The target is a bacterial plasmid stabilization protein. Its binding site is a mostly helical surface, with one tyrosine contributed by a strand, where hydrophobic side chains mix with polar and charged ones.

Target sequence: MVEIIYKPSFIDKYNGLEKDLQAEVLEKIELFKNPRNHRHLKVHKLHGRLRGRYSFSINYKYRIVFSYISKNQVRLLSIGDHDVYK

The binder is a nanobody that starts as: QVQLQESGGGLVQAGGSLRLSCAASGNVSQIYRMGWYRQAPGKEREFVAGISFRSTEYADSVKGRFTISRDNAKNTVYLQMNSLKPEDTAVYYCAARNIFTGALYWGQGTQVTVSS

Folding the sequences together gives this model.
Amino acid sequence: MVEIIYKPSFIDKYNGLEKDLQAEVLEKIELFKNPRNHRHLKVHKLHGRLRGRYSFSINYKYRIVFSYISKNQVRLLSIGDHDVYK
Amino acid sequence: QVQLQESGGGLVQAGGSLRLSCAASGNVSQIYRMGWYRQAPGKEREFVAGISFRSTEYADSVKGRFTISRDNAKNTVYLQMNSLKPEDTAVYYCAARNIFTGALYWGQGTQVTVSS
């Protein structure tokens, strides 16, 4: 299981989302805790401005950006669509 | 802070049915999973049923007899209890967990008594 640390700014971003998107975010975070779901969530390393960070999918439009603290521990950083990639 | 209020408990004959309700209020946008636990006199509190947005889970002792459901618009979770047995007698507690903090919230409980 992956342990998740949430930046306060991530929680603030979440609180500002519409209810339907909030529900999708919660569902995908729970799936993300199990590494066997990471392929389905399209976990991958990011490049450019976000070099060294990773993302996973919420839906067709939105992703969560995160970083590894350790092998089994991550910090969720932000939620976005085009802003995630620039 | 999340507040949970149970209702629907009471006295029922074996083989009967009851429907419990749990209304959540306060900061509910961060609650992902809700559920029901029960505690009979002299016993530890035990899991009964749980629900997230897309999945349900049941203790083996109640599977096939109890059904958990959720009305997201009302922030309310229900437990339909059918084919009740005297061993189902307990105080039933609603529980909810904050996904970000892991904080666990409990209701005050509602008594269910099943007579033979």

Every structure and binding effect described here comes from computation, not measurement. Residues are numbered sequentially along each chain, not by an antibody scheme. Each trial mutates the binding loops (CDRs) of the baseline, the best binder so far.

Ser29 in CDR1 hydrogen-bonds through its backbone to the target's Tyr14. What does Ser29Leu do? It is predicted to impair binding severely, and serine stays. The variant cannot be placed reliably on the target. Leucine has the same backbone groups, so the likely trouble is its bulkier side chain.

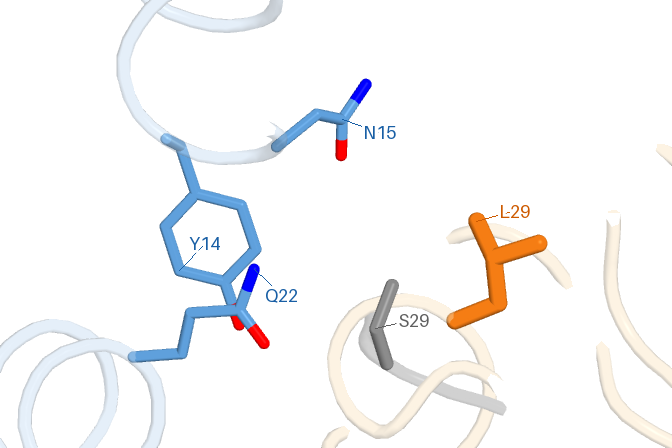
Ser29Leu is shown with the old side chain gray, the new one orange, and target residues Tyr14, Asn15 and Gln22 blue. The close-ups each come from a single predicted structure, whose polar contacts are dashed; some don't hold up in repeat predictions, and the text doesn't count them.

Phe53 in CDR2 rests against target Ala23 and Leu26. What if Phe53Leu is combined with Ser29Gly, at the backbone link to target Tyr14? The pair is expected to hurt and is dropped. No dependable bound arrangement emerges. Either the lost aromatic surface or glycine's flexibility could be responsible.

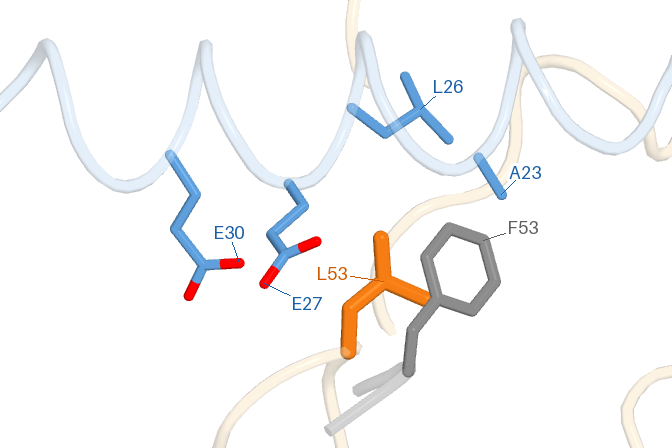
Phe53Leu appears beside target Ala23, Leu26, Glu27 and Glu30.

Gln30 in CDR1 lies against target Tyr14 and hydrogen-bonds to target Asn15. How does Gln30His fare? It is predicted to improve binding and enters the baseline. Histidine keeps both interactions, while the binder's Phe100 loses contact with target Phe10. The contacts alone do not explain the gain, though a stiffer polar side chain may help.

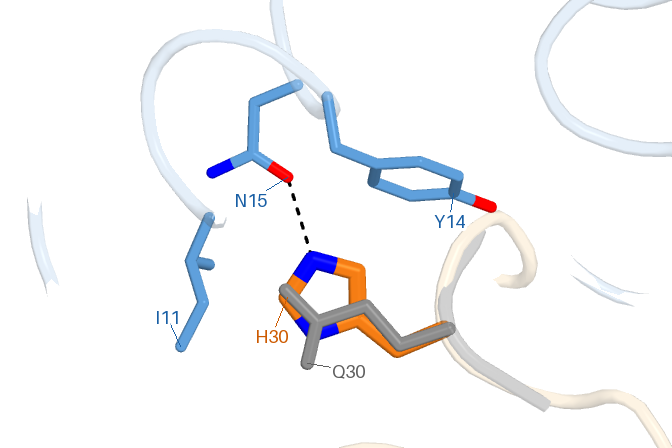
Gln30His is drawn with target Ile11, Tyr14 and Asn15.

Tyr32 in CDR1 touches target Leu26 and Glu30, and binder Ser29 still bonds to target Tyr14. What follows from Ser29Ile with Tyr32Phe? This variant is predicted to bind far worse and is discarded. Its placement is uncertain. Bulk at binder position 29 is again a suspect, but the missing tyrosine hydroxyl could also matter.

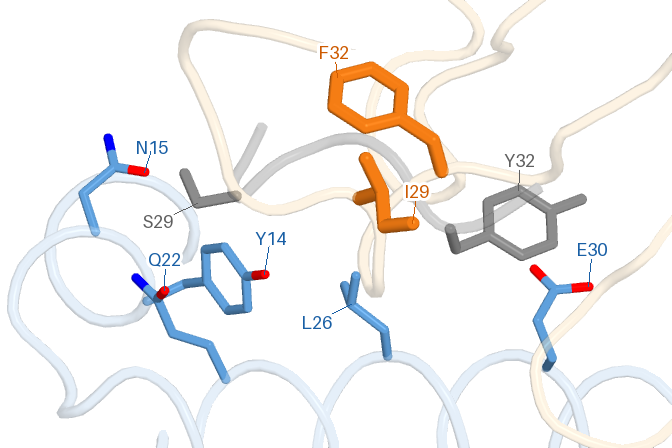
Ser29Ile and Tyr32Phe are laid onto the earlier pose, near target Tyr14, Asn15, Gln22, Leu26 and Glu30.

Ile31 in CDR1 only grazes target Leu26. Does Ile31Leu change anything? Predicted binding stays about the same, so isoleucine remains. Leucine makes the same marginal contact, as might be expected of a similar side chain at the edge of the interface.

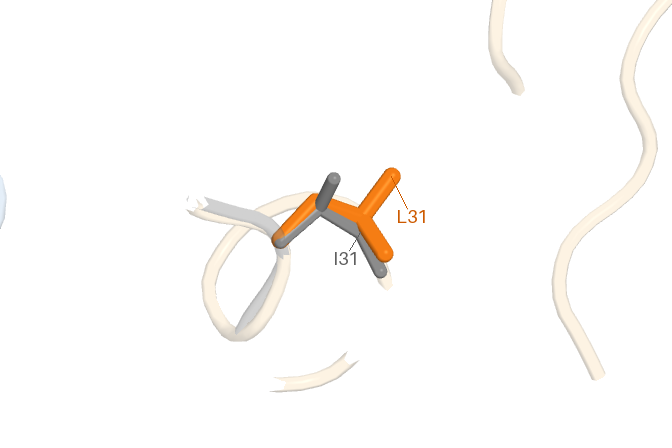
Ile31Leu is shown with no target residue close enough to draw.

The binder's His30 contacts target Tyr14 and hydrogen-bonds to target Asn15. What comes of His30Arg? It is expected to reduce affinity sharply, and histidine is kept. The model finds no convincing complex. Arginine can donate hydrogen bonds, but its length or charge may fit poorly here.

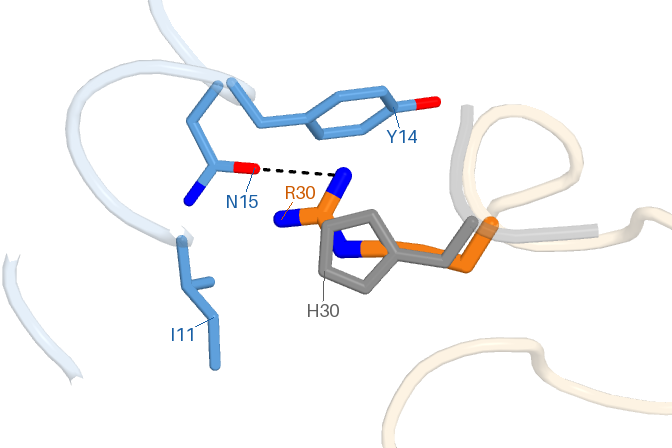
His30Arg appears with target Ile11, Tyr14 and Asn15.

Arg54 in CDR2 lies along target Glu27 and forms a salt bridge with it. How does Arg54Leu compare? It is expected to make little difference and is not adopted. Leucine touches the target's Glu27, Glu30 and Leu31, so broader packing may offset the lost charge pair, or the bridge may contribute little.

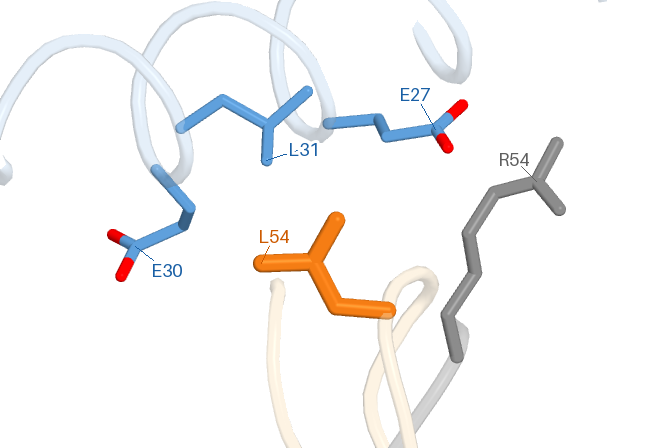
Arg54Leu is drawn beside target Glu27, Glu30 and Leu31.

Phe100 in CDR3 nestles among the target's Tyr6, Ile11 and Tyr14. What happens with Phe100Asn? The mutation is predicted to diminish binding greatly and is set aside. No trustworthy bound structure results. A small polar amide probably cannot replace a broad ring against these aromatic and aliphatic side chains.

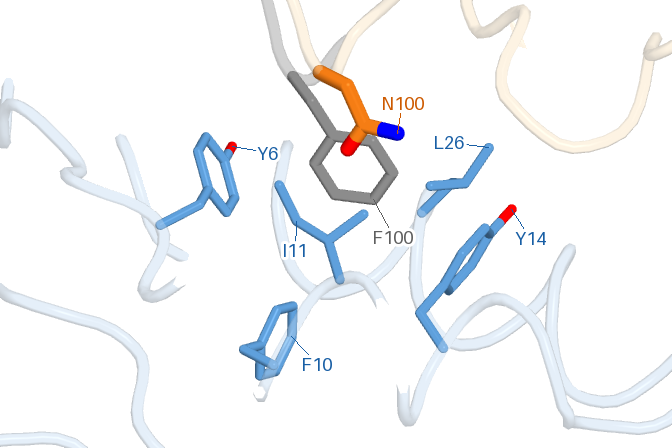
Phe100Asn is overlaid on the earlier pose, with target Tyr6, Phe10, Ile11, Tyr14 and Leu26.

Ile99 in CDR3 contacts target Leu26, Ile29 and Glu30, while binder Tyr32 meets target Leu26 and Glu30. What do Tyr32His and Ile99Phe do together? They are expected to enhance affinity, and both are carried forward. Each keeps its predecessor's contacts, the binder's Phe99 also reaches target Tyr6, and its Phe100 gains target Leu26. Fuller hydrophobic packing is a plausible reason, but this trial cannot credit either mutation alone.

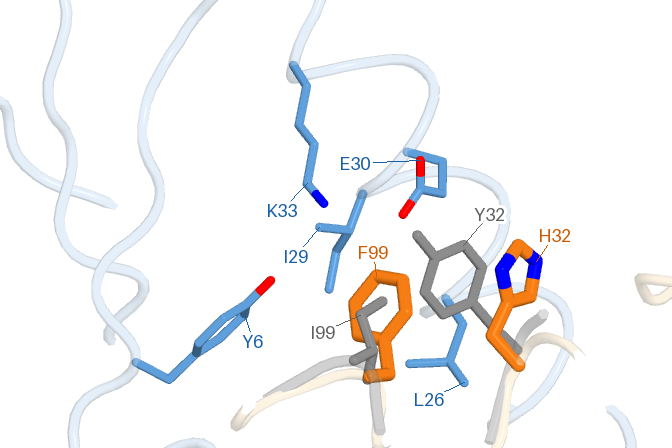
Ile99Phe and Tyr32His appear with target Tyr6, Leu26, Ile29, Glu30 and Lys33.

The binder's Ile31 still just brushes target Leu26. What is the effect of Ile31Pro? It is expected to hurt badly, so the baseline stands. Proline makes no lasting target contact, and neighboring His30 loses both target Tyr14 and Asn15. Packing against target Glu27 passes from binder Arg54 to Phe53. Proline restricts the backbone and lacks an amide hydrogen, so it probably distorts CDR1.

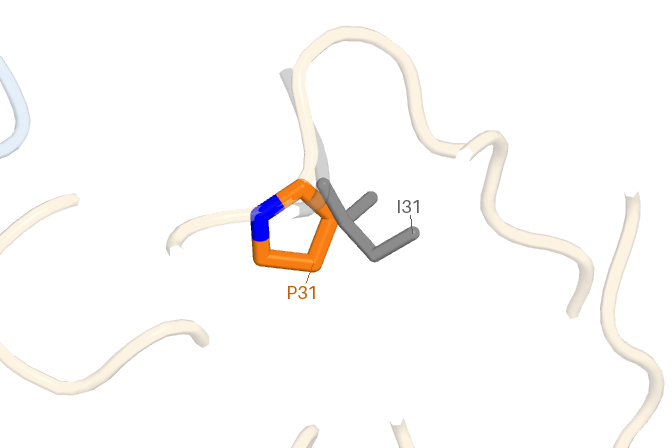
Ile31Pro is shown without target residues, none being near enough.

Binder Phe99 covers target Tyr6, Leu26, Ile29 and Glu30, and binder Ser29 bonds to target Tyr14. How does Ser29Gly with Phe99Met turn out? Predicted affinity is essentially unchanged, and neither is kept. Glycine preserves the backbone hydrogen bond, while methionine touches only target Leu26 and Ile29. Unless opposing effects cancel, neither the serine hydroxyl nor this aromatic ring seems essential.

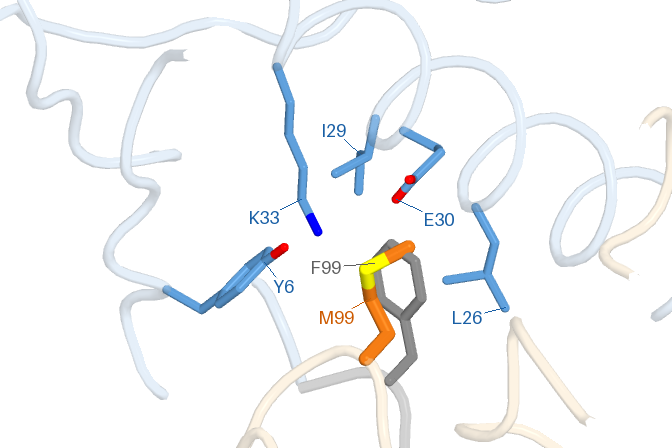
Phe99Met is drawn with target Tyr6, Leu26, Ile29, Glu30 and Lys33.

Val28 in CDR1 has no persistent contact with the target. Does Val28Thr matter? The variant is predicted to bind about as well, and valine stays. Threonine does not engage the target either, and its similar branched shape probably leaves the loop undisturbed.

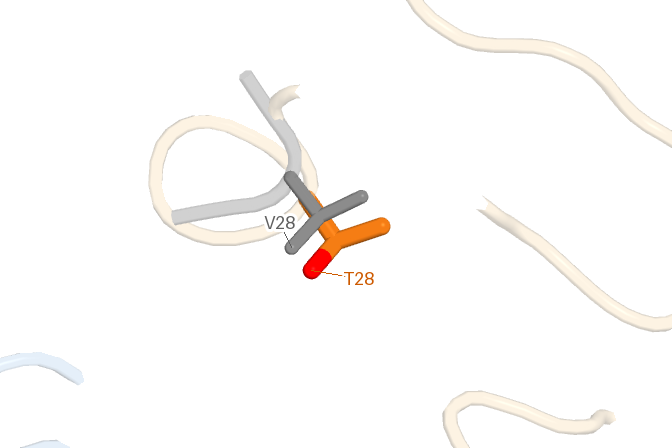
Val28Thr appears with no target residue in drawing range.

What about Phe99Lys, which replaces the ring lying against target Tyr6, Leu26, Ile29 and Glu30? It is predicted to impair binding heavily and is not retained. The binder's position becomes unclear. Although lysine could in principle pair with target Glu30, putting a charge against the hydrophobic residues probably costs much more.

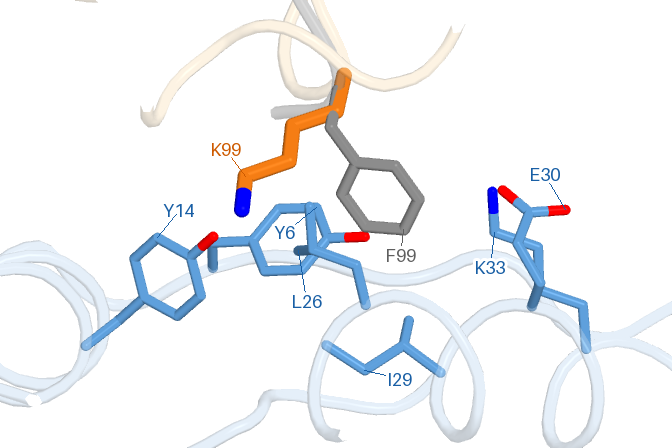
Phe99Lys is placed on the earlier pose, among target Tyr6, Tyr14, Leu26, Ile29, Glu30 and Lys33.

With binder His30 set against target Tyr14 and bonded to target Asn15, what does His30Leu bring? It is expected to reduce affinity, so histidine remains. Leucine loses both interactions and merely skims target Asn15, while binder Phe53 picks up target Glu27. Leucine's inability to form a side-chain hydrogen bond is a likely cause.

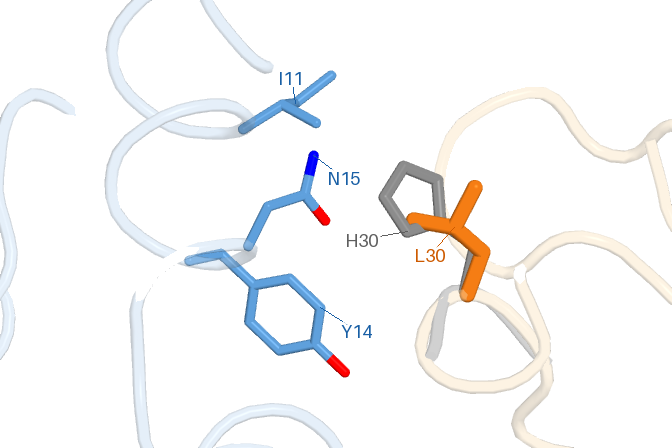
His30Leu is shown beside target Ile11, Tyr14 and Asn15.

Ser52 in CDR2 makes no consistent target contact. How does Ser52Lys fare? It is predicted to boost binding and joins the baseline. Lysine forms a salt bridge with target Glu30. Binder Phe53 gains target Glu27 and Glu30 but leaves Ala23, and binder His32 loses target Leu26 and Glu30. The long, positive side chain probably helps by reaching an acidic patch that serine cannot.

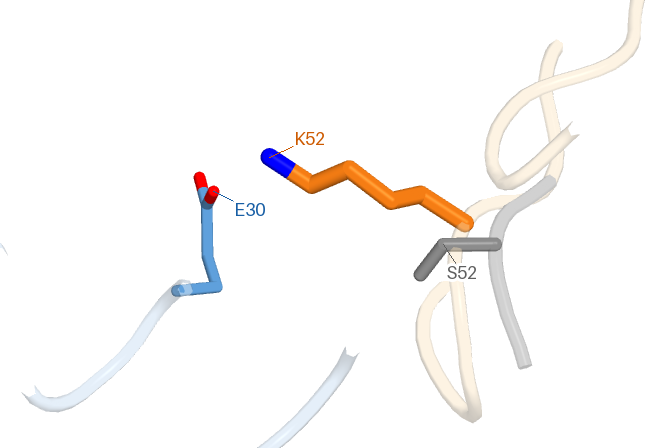
Ser52Lys is drawn with target Glu30.

The binder's Phe53 now sits against target Leu26, Glu27 and Glu30. What does adding a hydroxyl through Phe53Tyr do? It is expected to help and is kept. Tyrosine lies over target Ala23, Glu24 and Glu27. Binder His32 regains target Leu26 and both touches and hydrogen-bonds to target Glu27, which loses its salt bridge with binder Arg54. The more polar ring may suit this acidic surface, though no hydrogen bond from its hydroxyl is seen.

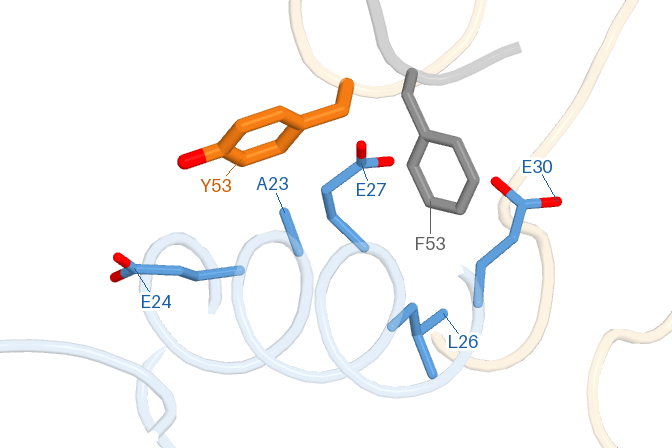
Phe53Tyr appears with target Ala23, Glu24, Leu26, Glu27 and Glu30.

The best design overall carries Gln30His, Tyr32His, Ser52Lys, Phe53Tyr and Ile99Phe. It is predicted to bind far better than the starting nanobody, and its interface is modelled with confidence.

Final sequence: QVQLQESGGGLVQAGGSLRLSCAASGNVSHIHRMGWYRQAPGKEREFVAGIKYRSTEYADSVKGRFTISRDNAKNTVYLQMNSLKPEDTAVYYCAARNFFTGALYWGQGTQVTVSS

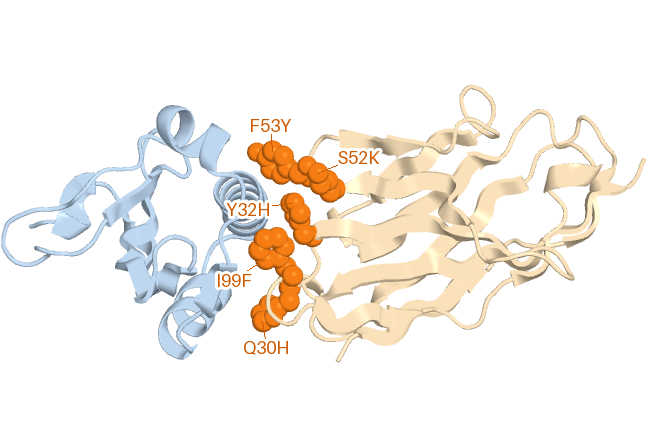
The final complex shows the target in pale blue, the binder in pale orange, and side chains that differ from the start as orange spheres.

The predictions favor a binder that covers this target's hydrophobic patch and complements the glutamates beside it. In CDR3, that means large nonpolar side chains: Phe100 against target Tyr6, Ile11, Tyr14 and Leu26, and Phe99, or perhaps methionine, against target Leu26 and Ile29. In CDR1, they favor a small residue at position 29 for the backbone bond to target Tyr14, and a compact hydrogen-bonding residue at 30, preferably histidine, facing target Asn15.

Along the acidic helix, the favored side chains are positive or polar and aromatic. In the final model, binder Lys52 bridges to target Glu27 and Glu30, the unmutated binder Arg33 pairs with target Glu30, and binder His32 and Tyr53 both meet target Glu27. The predictions argue against bulk at binder position 29, arginine or leucine at 30, proline at 31, a positive charge at 99 and a small polar residue at 100.